# Reading a minibinder interface with a ferric uptake regulator

Our target is a ferric uptake regulator family protein from Peptostreptococcaceae, and the sequence we use may cover just one domain of it. The site combines a helical surface, where hydrophobic and positively charged side chains sit side by side, with a nearby loop.

Here is the target: MKNCDNIQELSDFLMKHNIKPSFQRIKILQRLGSKKDHPTVNQIYTDLVEQIPSLSKTTVYNTLNLFIKEGVARSINADTSESRYDLITSSHGHFLCNKCGNIYDFDITDNINFDFLSKQGNEITSLDITIRGICKNCTDKK

And here is our starting minibinder, 66 residues long: MTLRDILRELGMDEYLAQDIVEGVRPDVSDEDLAALVAYNIMIQRGASISETAERFLRLYRALKAA

At the outset, the binder's third helix lays L36, Y39, N40 and I43 around target F23. From its second helix, L16 meets target S22 and D19 meets target T59. In the binder's loops, D13 forms a salt bridge with target K20, and R25 hydrogen bonds to the target backbone at V49, P53 and L55. Both chains have an R25, so watch whose it is.

Every structure and every verdict on binding comes from computation, with nothing measured. Each variant is built on, and compared with, the best design so far, which we call the template.

## D to E at position 19 and D to A at position 32

With these substitutions together, predicted binding is improved. Binder D19 rests against target T59 and hydrogen bonds to it, whereas the longer glutamate only grazes target S54 and T59. Position 32, in the third helix, brushes target P53 before and after. The contacts don't explain the gain, and we can't credit either substitution alone. Both enter the template.

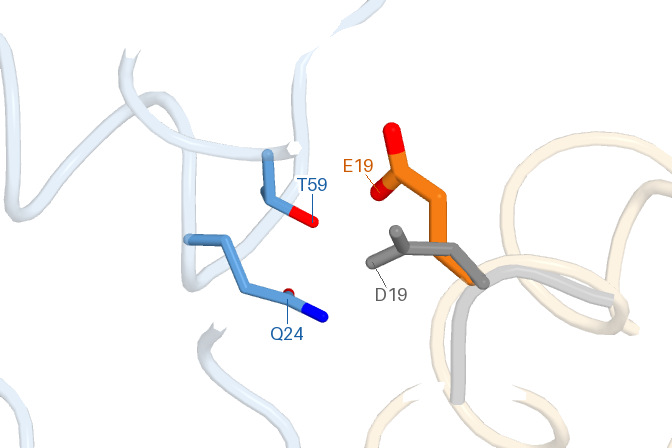
D to E at position 19, with the old side chain in gray, the new one in orange, and target Q24 and T59 in blue. In every panel, a dashed line is a polar contact in that particular model; the discussion ignores those that don't recur across predictions.

## R to I at position 25

Isoleucine in this binder loop is predicted to be severely damaging. The template's arginine lies against target P53 and hydrogen bonds to the backbone of target V49 and P53. Isoleucine is shorter and branched, and its side chain cannot donate a hydrogen bond. A lost anchor is a plausible cause, although the variant cannot be placed reliably on the target. We keep arginine.

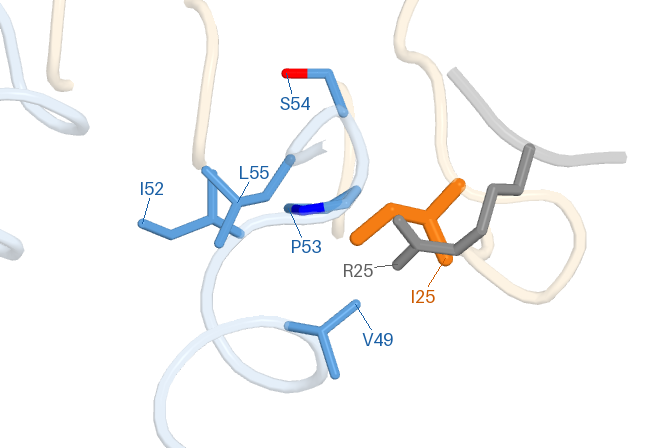
R to I at position 25, with the variant laid onto the earlier design's pose beside target V49, P53 and L55.

## L to I at position 16

This swap of isomers in the second helix brings a predicted gain. Leucine touches target S22, and isoleucine reaches target K20 as well. Elsewhere, binder E19 gains a salt bridge with target R25, binder G23 a backbone hydrogen bond to target S56, and binder R25 a contact with target L55. Binder V28 and L36 leave target P53, and L36 also leaves target F23. Such scattered changes suggest that the binder settles differently. I16 is carried forward.

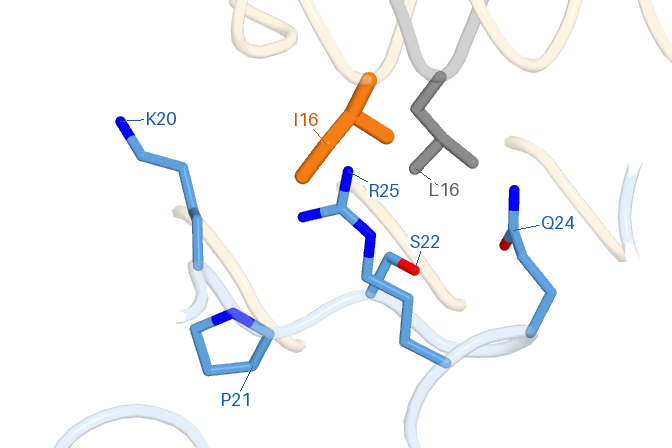
L to I at position 16, near target K20, S22 and R25.

## R to L at position 25

Predicted binding is reduced with leucine here. In this template, binder R25 hydrogen bonds to the backbone of target P53 and leans on target L55 and S56. Leucine merely skims P53 and L55, and binder G23 loses its bond to S56. Binder L36 regains target F23, but that apparently cannot replace a polar hold on the loop. The template stands.

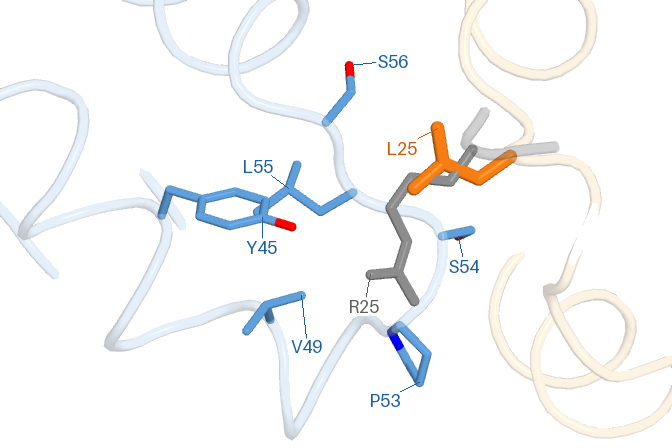
R to L at position 25, alongside target P53, L55 and S56.

## R to N at position 25

Asparagine leaves predicted binding essentially unchanged. In place of arginine's contacts with target P53, L55 and S56, it nestles against target S54 and forms a hydrogen bond from backbone to backbone. So the positive charge looks dispensable, provided the residue still supports a hydrogen bond to this loop. With no advantage on offer, the template retains arginine.

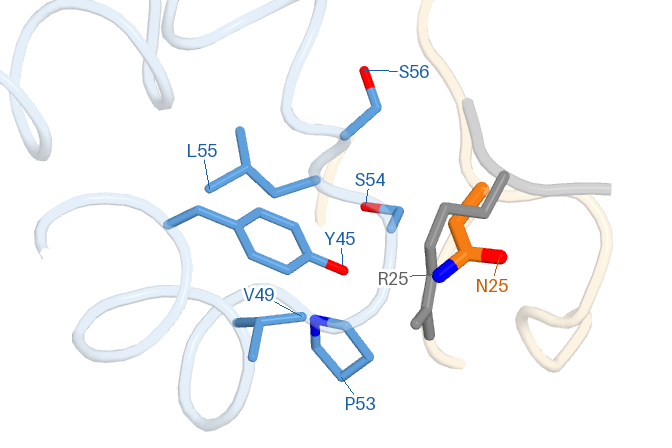
R to N at position 25, beside the target loop from P53 to S56.

## I to A at position 16

Trimming this side chain to a methyl group is predicted to be tolerated. Alanine gives up isoleucine's contacts with target K20 and S22, and binder D13 loses its salt bridge to K20. Meanwhile, binder Y15 comes to rest against target K20 and P21, hydrogen bonding to the P21 backbone. The neighbor may be compensating. I16 stays in the template.

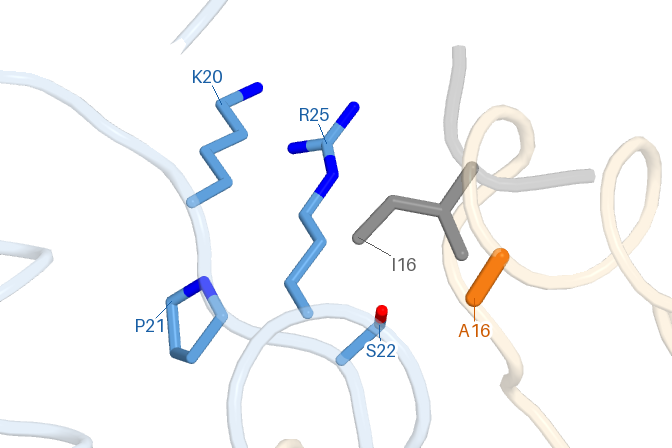
I to A at position 16, with target K20, P21 and S22.

## I to V at position 43

Removing a single carbon here in the third helix is predicted to weaken binding. Isoleucine fits against target P21, F23 and I26. Valine keeps P21 and I26 and picks up target S22, but no longer reaches F23. Binder G23 and R25 also lose contacts with the target loop around S56. Valine is probably too small to fill this hydrophobic patch, and we leave it behind.

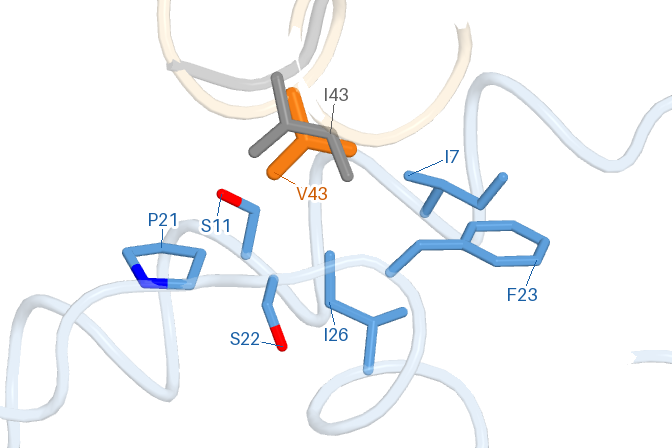
I to V at position 43, among target P21, S22, F23 and I26.

## I to Q at position 16

Glutamine produces a predicted loss. It hydrogen bonds to the backbone of target P21, but lacks isoleucine's close fit against target K20 and S22. Since alanine is tolerated without that fit, lost packing can't be the whole story. Perhaps a longer, polar side chain is awkward to bury here, even with a hydrogen bond in return. Isoleucine remains.

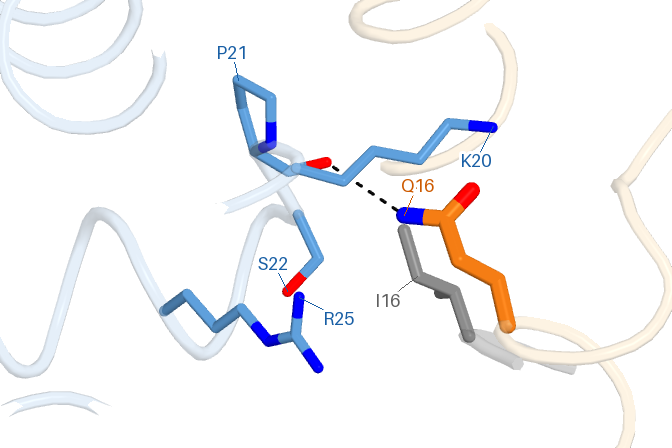
I to Q at position 16, next to target K20, P21 and S22.

## A to E at position 35

Adding this acid to the third helix is predicted to be advantageous. Neither alanine nor glutamate makes a lasting contact with the target, so the contacts offer no explanation. Longer-range attraction to the target's basic residues is conceivable, but that is conjecture. E35 joins the template.

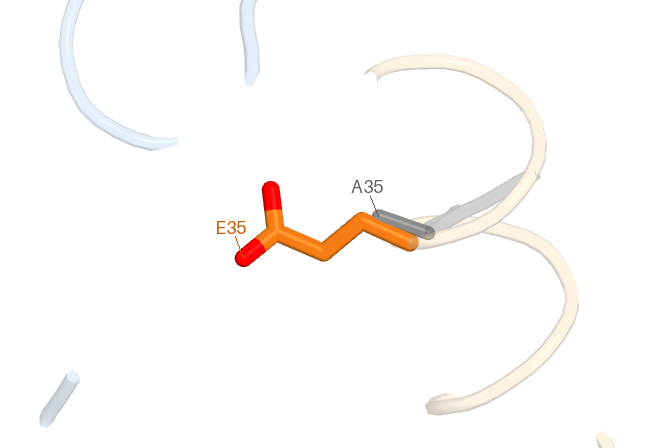
A to E at position 35, with no target residue close enough to be drawn.

## Y to E at position 15

Predicted binding is stronger with glutamate at this position in the second helix. The template's tyrosine has no steady partner on the target. Glutamate lies along target K20 and forms salt bridges with both K20 and target R25. Binder E19 also gains a hydrogen bond to target S22 and closer contact with target R25. Matching a negative charge to this basic patch is the likely benefit, and E15 is carried forward.

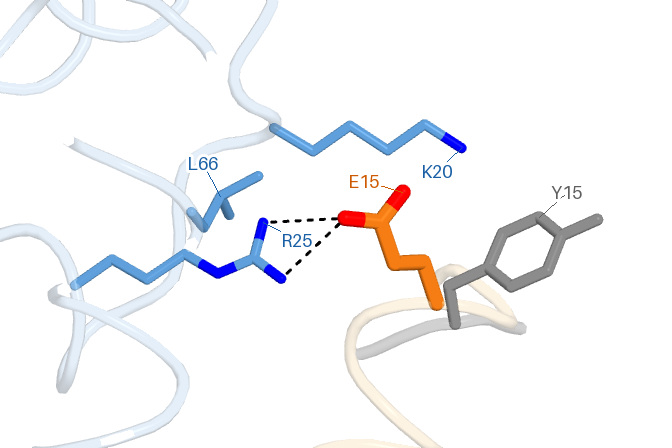
Y to E at position 15, with target K20, R25 and L66.

## E to Y at position 15 and R to M at position 25

This pair gives a large predicted loss. Tyrosine forfeits the salt bridges to target K20 and R25, while methionine forfeits the bond to the target P53 backbone and the contact with target S56. Neither new residue engages the target steadily, and binder E19 and G23 lose hydrogen bonds to target S22 and S56, respectively. Both substitutions may contribute, though we can't apportion the damage. Neither is kept.

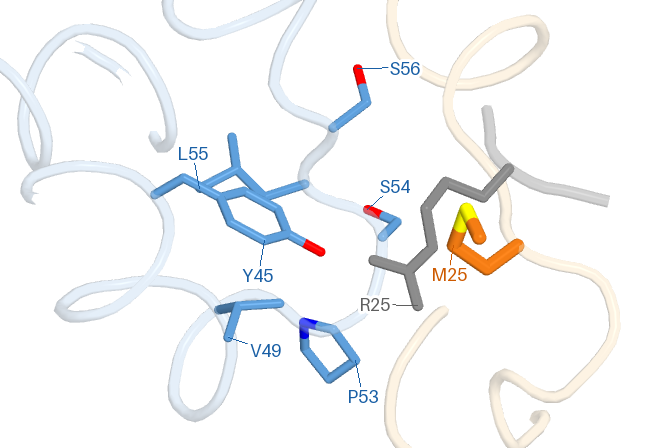
R to M at position 25, near target P53, L55 and S56.

## L to F at position 36

An aromatic ring at this point in the third helix is predicted to be damaging. Leucine sits against target F23 and Q24. Phenylalanine keeps F23 and extends to target I52, P53 and S54, and binder R25 gains hydrogen bonds to the target backbone nearby. Across the site, however, binder E15 loses target K20 and binder E19 loses its bond to target S22. The extra bulk may tip the binder toward the loop at the expense of the basic patch. We stay with leucine.

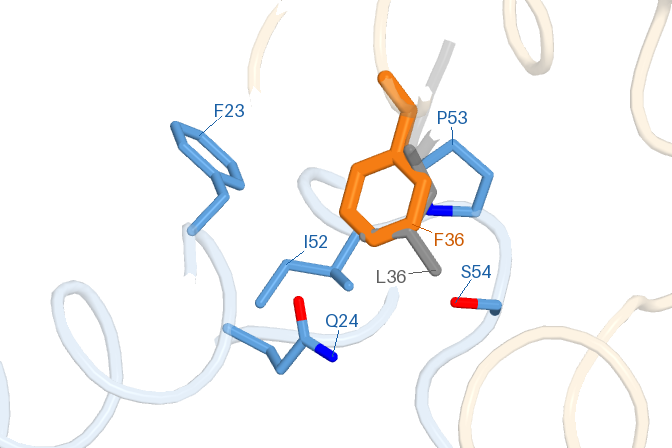
L to F at position 36, among target F23, Q24, I52, P53 and S54.

## Y to I at position 39

Here predicted binding is greatly reduced. Tyrosine reaches from the third helix to lie against the ring of target F23. With isoleucine, no dependable arrangement of the complex emerges, so we have no new contacts to inspect. A short, branched side chain may simply be unable to cover that ring. The template keeps tyrosine.

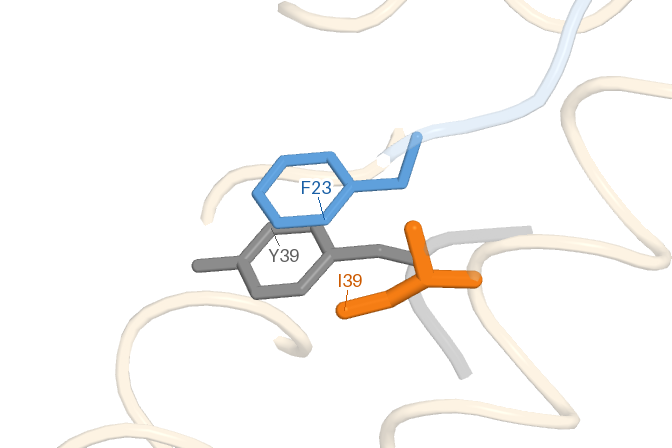
Y to I at position 39, beside target F23.

## M to E at position 42

Predicted binding is about the same after this substitution. Position 42 is next to I43 in the binder's third helix, yet neither methionine nor glutamate holds a contact with the target. Evidently, extra negative charge doesn't help everywhere. M42 is retained.

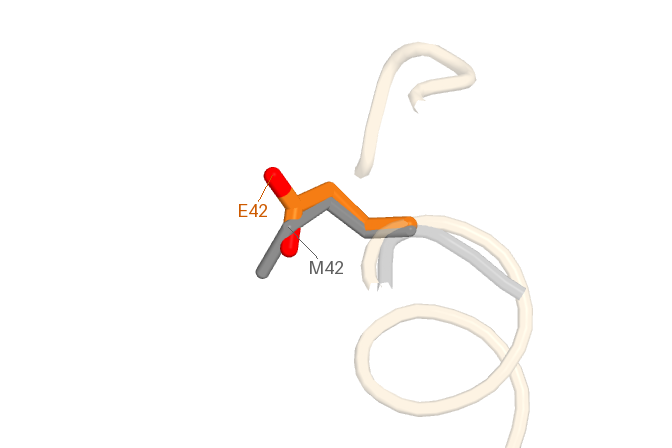
M to E at position 42, where no target residue is near enough to show.

## Y to R at position 39

Arginine is predicted to be tolerated. Like tyrosine, it rests against target F23, although binder E19 loses some contact with target R25. Its long chain and flat guanidinium group can plausibly cover a ring in a way that isoleucine cannot. Reach and shape therefore seem to matter more here than aromaticity. Tyrosine stays in the template.

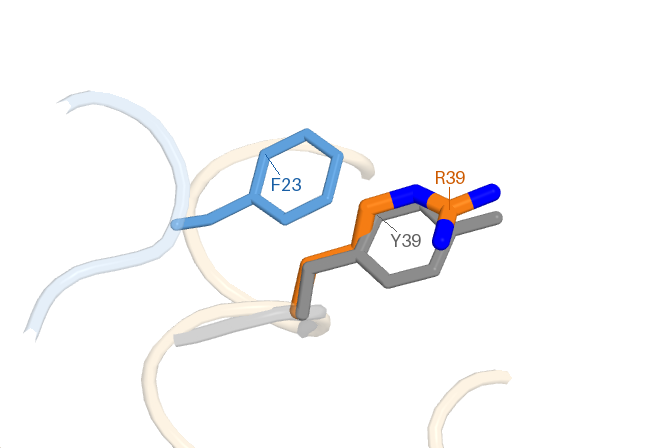
Y to R at position 39, with target F23.

## I to M at position 16

Methionine makes predicted binding much weaker. Both side chains touch target S22, so we look elsewhere for the difference. Binder E15 loses its packing against target K20, and binder E19 loses hydrogen bonds to target S22 and Q24. New backbone hydrogen bonds, from binder G23 to target T59 and from binder R25 to target S54, apparently don't compensate. Taken with leucine and glutamine, this suggests that longer side chains seat the second helix poorly. We keep isoleucine.

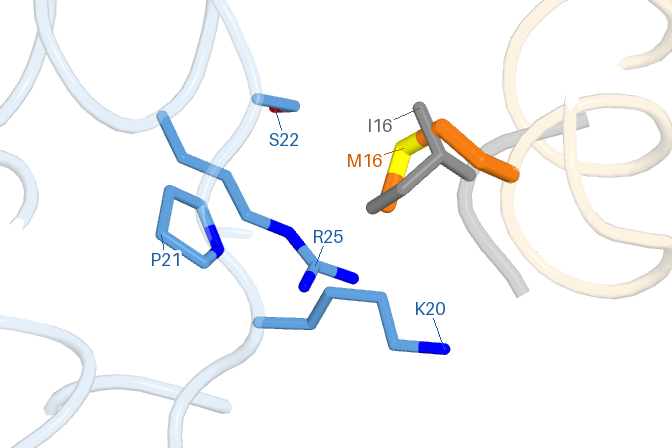
I to M at position 16, alongside target K20, S22 and R25.

## I to Y at position 43

With tyrosine, predicted binding holds roughly level. The template's isoleucine contacts target F23 and I26. Tyrosine meets target P21 and I26 and hydrogen bonds to target S11, while binder N40 loses its packing against F23 and its bond to target Q24. There seems to be room for a larger residue, with gains and losses that cancel. The template is left as it is.

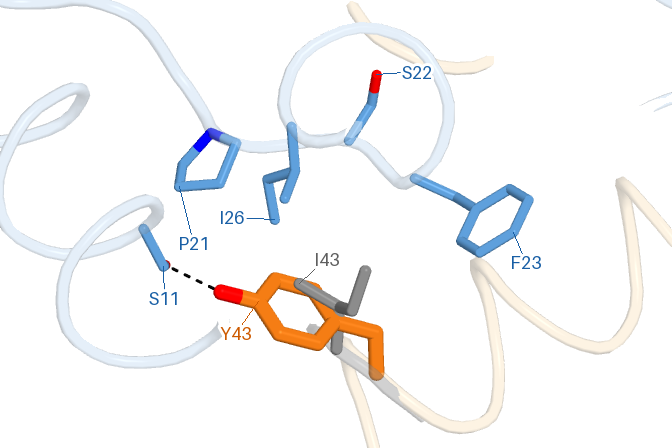
I to Y at position 43, among target S11, P21, F23 and I26.

## The substitutions together

The best design overall carries Y to E at position 15, L to I at position 16, D to E at position 19, D to A at position 32 and A to E at position 35. Its predicted binding is far stronger than that of the start, and its interface is modelled with confidence.

Here is its sequence: MTLRDILRELGMDEEIAQEIVEGVRPDVSDEALAELVAYNIMIQRGASISETAERFLRLYRALKAA

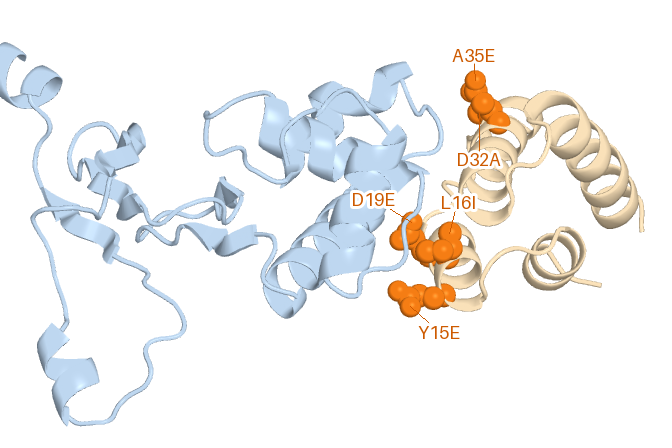
The whole final complex, with the target in pale blue, the binder in pale orange, and side chains that differ from the start as orange spheres.

So what does this target want from a binder? At target K20 and R25, the predictions favor acids placed within reach. Binder D13, E15 and E19 supply the salt bridges, and E19 also hydrogen bonds to target S22 and Q24. Among these acids, position 16 does best with a compact side chain, isoleucine or alanine. Leucine, glutamine and especially methionine are disfavored.

Around target F23, the predictions favor a well-fitted cover from the binder's third helix. That means leucine over phenylalanine at 36, a long side chain with a flat end at 39, such as tyrosine or arginine, and something larger than valine at 43. Isoleucine at 39 is one to avoid. Binder N40 hydrogen bonds to target Q24 and the F23 backbone, though no variant tests it, and glutamate is favored at 35 without any steady contact.

Finally, along the target loop from P53 to S56, the predictions favor hydrogen bonds, made by the backbone of binder G23 and by arginine or asparagine at binder position 25. Every variant with a hydrophobic residue at 25 is predicted to bind more weakly, so that position is best kept polar.